# Side-chain replacements in a minibinder against a WYL domain-containing protein

The target was a WYL domain-containing protein from *Clavibacter michiganensis*.

Target sequence: MSEGFDFKEVIDAREVIVFEYDGLPRRAEPATYGINSKGNIVLRACLVDGQSKTRTLPCWELYSVSKMVNTGATGQHFTDFTVAGYKRNDSQIATIWAEH

Starting binder sequence: NISNMSASEREELRERLTAEAKRLAEKILRVLKEKGDIPPDLRKEAEKTAEGIMIALAKGNVKISALRHAIEHLRETLAKIQ

Backbone model:
């Protein structure tokens, strides 16, 4: 189990991340991290490069952390999310550990 | 630093943190059963937090950093209701 990565740190730093999800490469701006009402640890992020199975990029996505593979910080930072519509108190994340 | 720990040491730490998170979540649920004077919004928040974390722990494979965040949150919640 990889234990060096902490989603709160990249959210606080506004640092772009990369990972694989459902076999597809993802480059995303991380926004909100916590637990949903079903007990899944999740990340809301703005997907800015790579692929989505269902959406045209850039787009907002909600990822299950357990399905994220090879997650890493890129060293690149962002100021504003590429897609509008970021909201605090994300209603799909019942318990929030980090947000902007 | 976690990156300096052996795989065996990391797994042992993960197990200890998992047990502590379970203990805290269970204590919150017990306090909620035993005390009748907890404000309704706080009761709902505390129940949601403890139950959500228990479900996450039951699924397994929770990273150490997430366990630390969970424990911190559970401790804060317990302090509000005791």
């Amino acid at each position: 189990m990889s234990e060096g990565f902490d989603f709160k740190e990249v959210i606080d730093a506004r640092e772009v991340i990369v990972f694989e999800y459902d076999g597809l490469p993802r480059r995303a701006e991380p926004a909100t991290y916590g637990i949903n009402s079903k007990g899944n640890i999740v990340l809301r992020a703005c997907l800015v490069d790579g692929q989505s199975k269902t959406r045209t990029l850039p787009c907002w996505e909600l990822y299950s952390v357990s399905k994220m593979v090879n997650t890493g910080a890129t060293g690149q930072h962002f100021t504003d999310f590429t897609v509008a519509g970021y909201k605090r108190n994300d209603s799909q994340i019942a318990t929030i550990w980090a947000e902007h | 630093n976690i990156s300096n720990m052996s795989a065996s040491e990391r797994e042992e730490l993960r197990e200890r943190l998992t047990a502590e998170a379970k203990r805290l979540a269970e204590k919150i649920l017990r306090v909620l059963k035993e005390k009748g004077d907890i404000p309704p919004d706080l009761r709902k928040e505390a129940e949601k937090t403890a139950e959500g974390i228990m479900i996450a722990l039951a699924k397994g494979n929770v990273k150490i950093s997430a366990l630390r965040h969970a424990i911190e949150h559970l401790r804060e919640t317990l302090a509000k209701i005791q």

All structures and outcomes were computed rather than measured, with each replacement judged from a prediction of the interface.

## Round 1

Lys63Ala/His73Leu was expected to give a much weaker binder than the starting design, which remained the reference. The binder's loop residue Lys63 had rested against target Met1 and hydrogen-bonded to the backbone of target Ser2, while His73 in helix 3 had met target Thr95. The variant could not be placed reliably on the target, and the loss could not be assigned to either replacement.

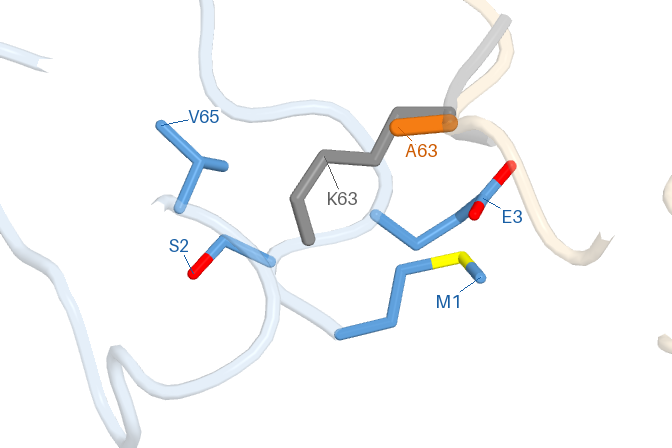
Lys63Ala near target Met1, Ser2 and Glu3, with the old side chain gray, the new one orange and target residues blue. Only one of the repeated predictions is pictured each time, with dashes for its possible hydrogen bonds; the text goes by what most predictions agree on, which may be fewer bonds.

## Round 2

Thr49Ile/Ala70Gly was expected to hurt. In the reference, Thr49 in helix 2 only grazed target Thr95, and Ala70 in helix 3 lay against target Trp97. Glycine removes a methyl group and tends to loosen helices, a possible explanation, though the variant's contacts were uncertain.

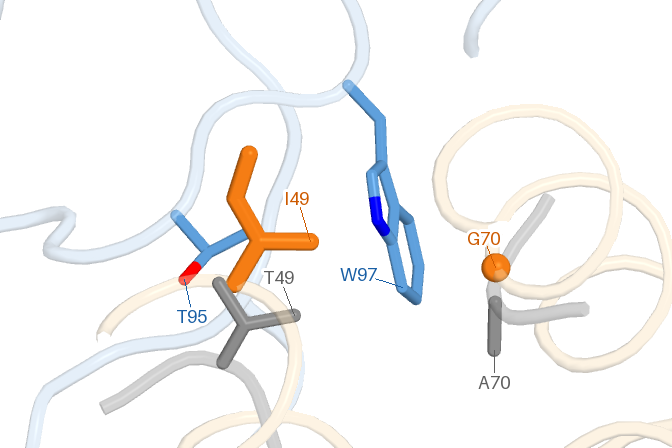
Thr49Ile and Ala70Gly beside target Thr95 and Trp97.

## Round 3

With Lys59Tyr/Ala70Tyr, a far weaker binder was expected. Lys59 in helix 2 had hydrogen-bonded to the target's Asn40 and Lys38 backbone. No dependable complex emerged, but one tyrosine may have disrupted those bonds, or the other may have crowded target Trp97.

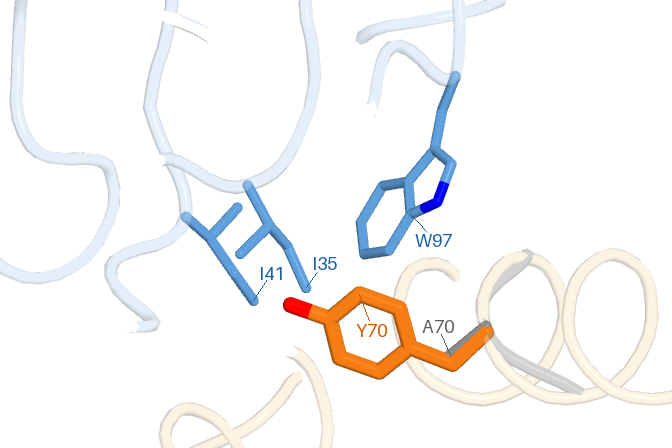
Ala70Tyr laid onto the reference pose, among target Ile35, Ile41 and Trp97.

## Round 4

His73Val alone was expected to weaken binding. Histidine had touched target Thr95, whereas the valine variant had no well-defined binding arrangement. Together with the earlier leucine, this suggested that an aliphatic side chain substituted poorly for the polar ring.

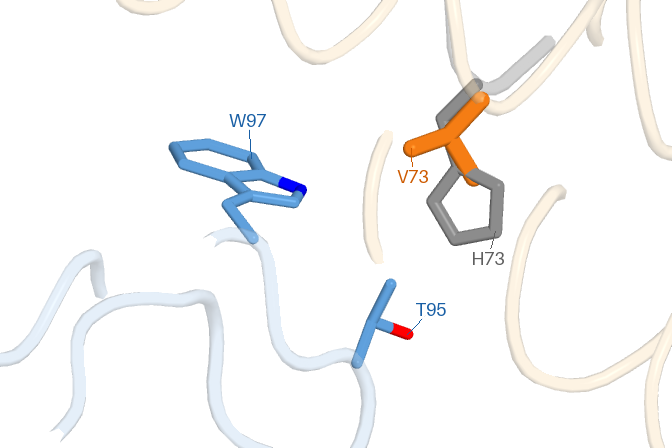
His73Val next to target Thr95 and Trp97.

## Round 5

His69Trp, in helix 3, was expected to hurt. Histidine had hydrogen-bonded to target Asp6 and nestled among that residue and target Lys8 and Trp97. The larger indole may have been unable to keep this geometry, although its placement was too uncertain to tell.

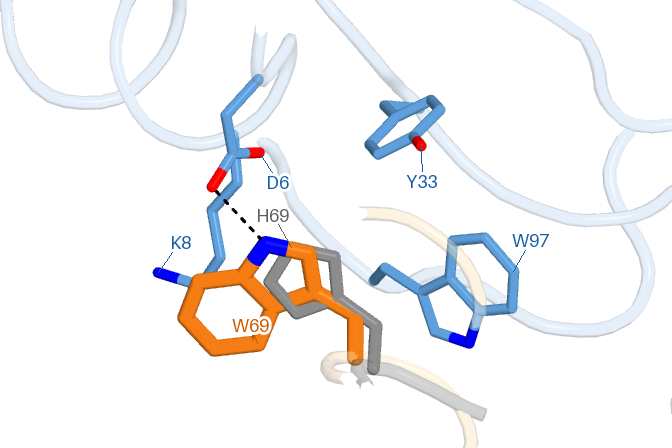
His69Trp among target Asp6, Lys8, Tyr33 and Trp97.

## Round 6

The Ile2Leu/Lys59Phe variant was expected to be a much weaker binder, and its position on the target was unresolved. The binder's Ile2 had leaned on target Glu3 from a loop. Phenylalanine cannot make the side-chain hydrogen bonds of Lys59, and both aromatic replacements there had now accompanied large losses, though neither was tested alone.

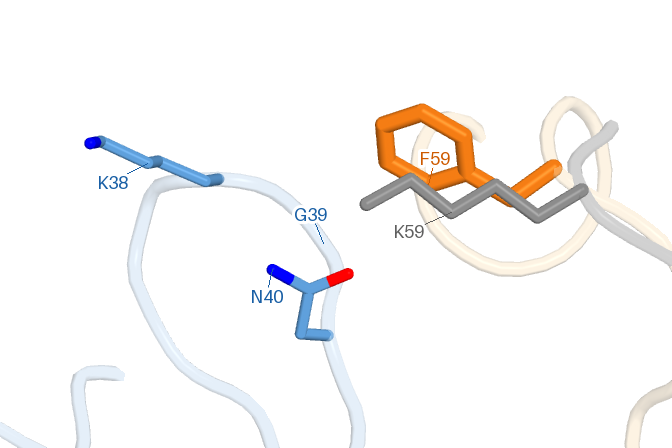
Lys59Phe facing target Lys38, Gly39 and Asn40.

## Round 7

Ile64Tyr/Ala66His was expected to give a stronger binder and became the reference. In helix 3, Ala66 had touched only target Trp97. Histidine reached target Phe7, Tyr33 and Ile41 and hydrogen-bonded to Tyr33, plausibly suiting a hydrophobic patch that also offers a hydroxyl. Position 64 exchanged a backbone hydrogen bond to target Glu3 for packing against it.

Elsewhere, binder Thr49 met target Thr95, binder Lys63 met target Gly4, and binder Ser65 gained a backbone bond to target Glu3 while leaving target Asp6.

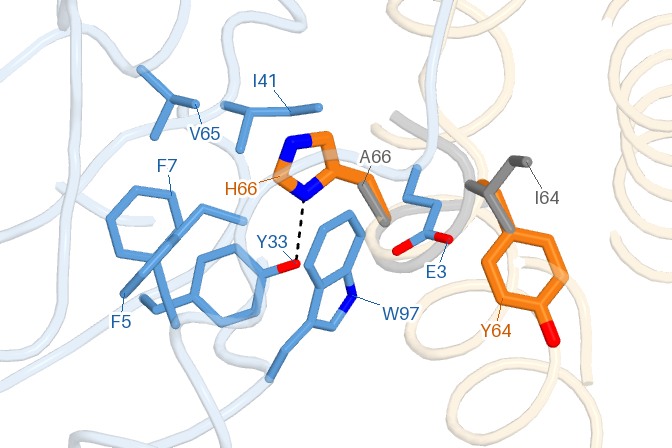
Ile64Tyr and Ala66His with target Glu3, Phe7, Tyr33, Ile41 and Trp97.

## Round 8

Asn61Pro was expected to help greatly and was carried forward. The asparagine, in the loop between helices 2 and 3, had made no lasting target contact, whereas proline sat against target Met1. Its nonpolar ring suits methionine, and its restricted backbone may also have steadied the loop.

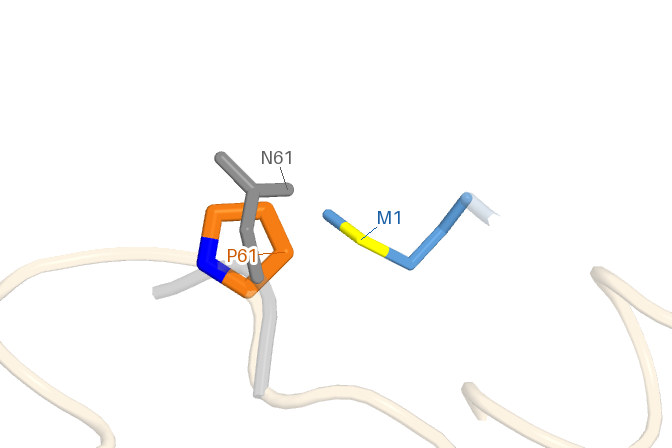
Asn61Pro beside target Met1.

## Round 9

For Ile55Lys/Ser65Met, a stronger binder was expected, making this the new reference. Ile55 in helix 2 had covered target Gly39; lysine instead lay along target Lys38 and hydrogen-bonded to the backbone of target Ser37. Met65 gave up serine's side-chain hydrogen bonds but kept the backbone bond to target Glu3, and extended its packing from target Gly4 to Phe5 and Asp6. Either longer side chain could have supplied the gain.

The backbone of binder Lys48 also bonded to target Thr95, and binder Ile53 reached target Ile35, while binder Ala56 eased away from target Gly39.

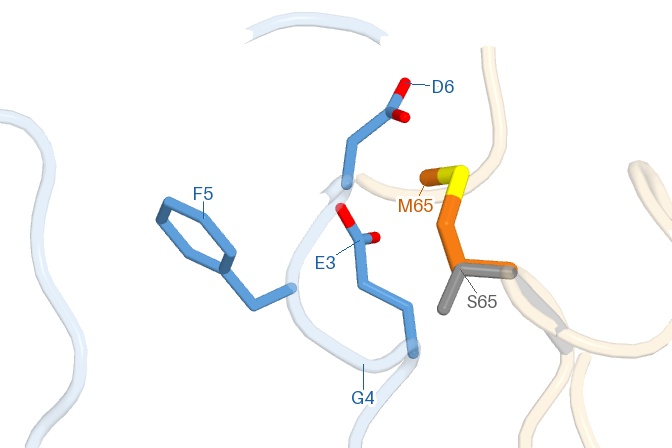
Ser65Met along target Glu3, Gly4, Phe5 and Asp6.

## Round 10

Glu45Gln was expected to make little difference, so the reference stood. Neither side chain at this helix 2 position consistently touched the target, which probably made the charge dispensable.

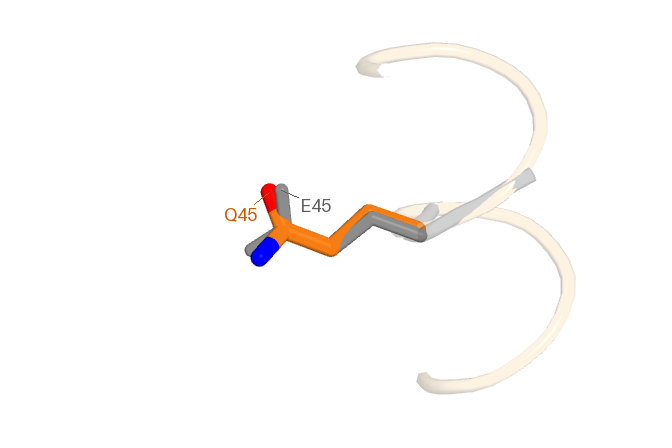
Glu45Gln, with no target residue close enough to draw.

## Round 11

Ile2Val left predicted binding essentially unchanged and was not kept. Valine, one carbon smaller, still reached target Glu3.

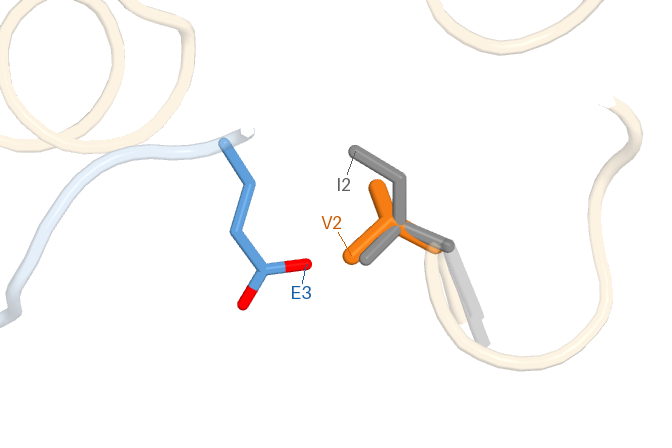
Ile2Val next to target Glu3.

## Round 12

Ile2Val/Ala56Val was expected neither to help nor to hurt. Val2 again met target Glu3. In helix 2, Ala56 had only brushed target Ile35 and Gly39, while valine settled against both and target Ile41. That hydrophobic gain may have been offset, since binder Lys48 and Thr49 lost their contacts with target Thr95, as did binder Ile53 with target Ile35.

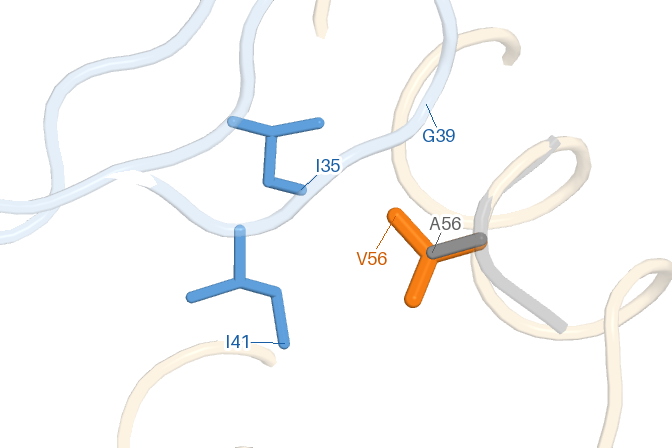
Ala56Val among target Ile35, Gly39 and Ile41.

## Round 13

Lys55Pro/Pro61Ala was expected to yield a weaker binder. Pro55 lost the hydrogen bond to target Ser37 and only skimmed target Lys38 and Gly39, while Ala61 gave up target Met1. Other contacts shifted too, with binder Lys59 losing its bond to target Lys38. Proline may have distorted helix 2, its removal may have slackened the loop, or both.

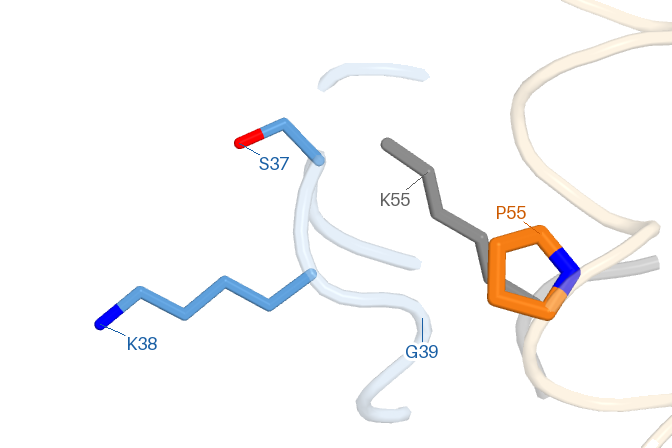
Lys55Pro near target Ser37, Lys38 and Gly39.

## Round 14

Ala56Asn was expected to hurt. Unlike alanine, asparagine hydrogen-bonded to the backbone of target Gly39 and touched target Ile41. However, binder Lys59 lost its bond to target Asn40, and binder Thr49 left target Thr95. Those losses, and the cost of placing an amide beside hydrophobic residues, may have outweighed the new contacts.

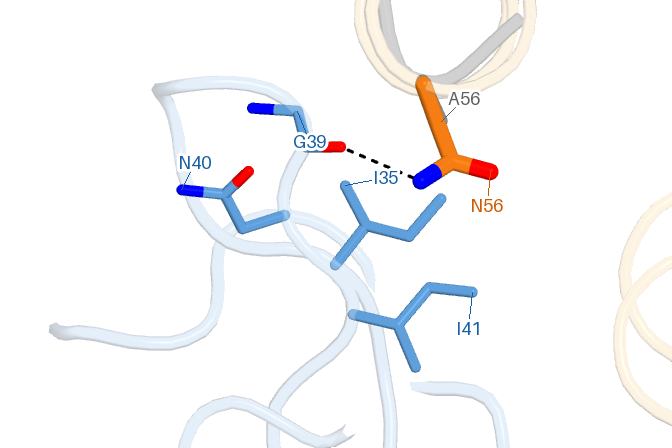
Ala56Asn with target Ile35, Gly39, Asn40 and Ile41.

## Round 15

Lys63Ala/Tyr64Ile was expected to bind about as well as the reference, which was retained. Ala63 surrendered lysine's hydrogen bond to target Ser2 and its close contact with target Met1 and Gly4, while Ile64 still lay against target Glu3. This tolerance hinted that His66 mattered more in round 7 and His73Leu in round 1, although the surrounding sequences differed.

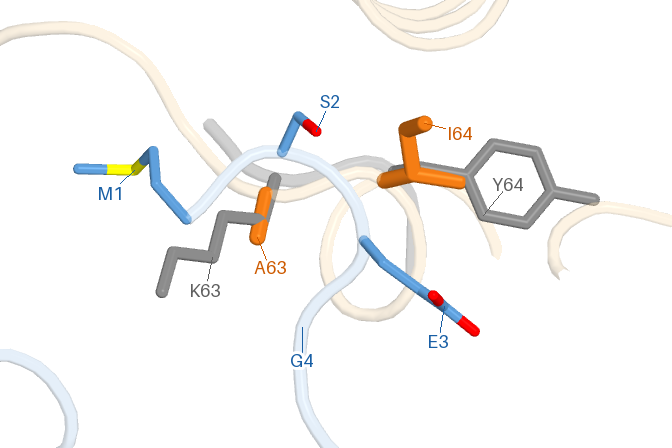
Lys63Ala and Tyr64Ile along target Met1, Ser2, Glu3 and Gly4.

## Round 16

No real change was expected from Lys59Gln. Glutamine kept the hydrogen bond to the backbone of target Lys38 but lost the one to target Asn40. A flexible hydrogen-bond donor apparently sufficed, even without a positive charge.

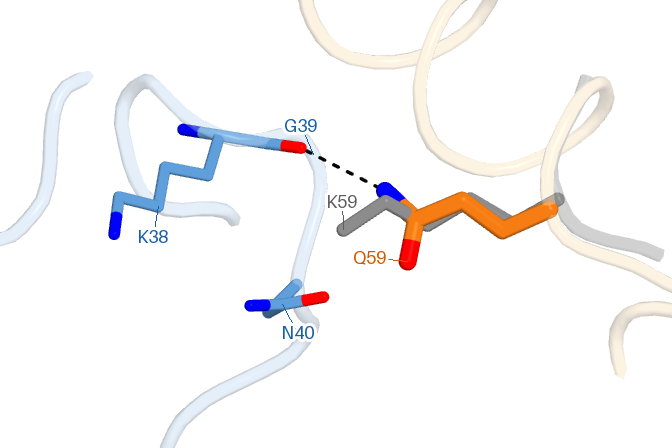
Lys59Gln facing target Lys38, Gly39 and Asn40.

## Round 17

Lys48His/Lys55Leu was expected to be neutral. Position 48 in helix 2 bonded to target Thr95 through its backbone, which histidine preserved. Leu55 lost the bond to target Ser37 but stayed against target Lys38, suggesting that packing was enough there.

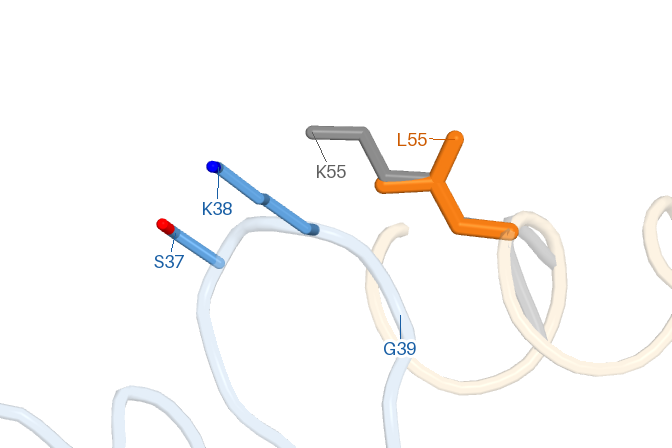
Lys55Leu beside target Ser37, Lys38 and Gly39.

## Round 18

Ile2Met/Glu72Thr was expected to leave binding much as it was. Methionine maintained the contact with target Glu3. Glu72 in helix 3 had only grazed target Lys8, so threonine's lack of steady contact probably cost little.

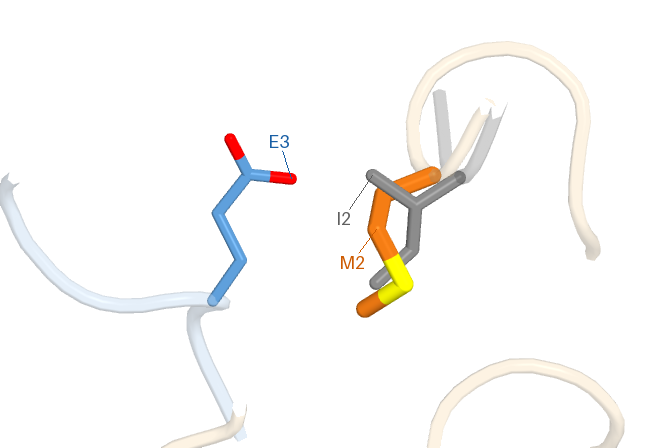
Ile2Met next to target Glu3.

## The resulting design

The best design was the reference from round 9, carrying Ile55Lys/Asn61Pro/Ile64Tyr/Ser65Met/Ala66His. It was expected to be a much stronger binder than the start, and its interface was predicted with confidence.

Final sequence: NISNMSASEREELRERLTAEAKRLAEKILRVLKEKGDIPPDLRKEAEKTAEGIMKALAKGPVKYMHLRHAIEHLRETLAKIQ

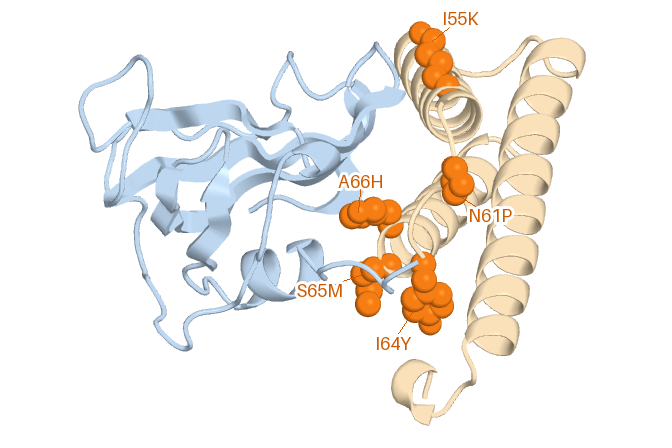
The final complex, with the target pale blue, the binder pale orange and side chains that differ from the start as orange spheres.

## What this target wants from a binder

The predictions favored a binder that engaged the target's N-terminal loop. The clearest single gain came from binder Pro61 against target Met1. Binder Met65, introduced in a pair, laid a long nonpolar side chain along target Gly4 to Asp6.

Around target Tyr33 and Trp97, the favored design presented polar rings at binder positions 66, 69 and 73, with a small alanine at 70. Against the target's Ser37 to Asn40 stretch, it used a flexible hydrogen-bond donor at 59, lysine at 55 and alanine at 56, with leucine and valine tolerated at the latter two respectively. Binder positions 2, 45, 48, 63, 64 and 72 accepted the replacements tried in that design.

The predictions disfavored tryptophan at 69, valine at 73 and asparagine at 56. Paired replacements argued less directly against aromatic residues at 59, glycine or tyrosine at 70, leucine at 73 and proline at 55 within helix 2.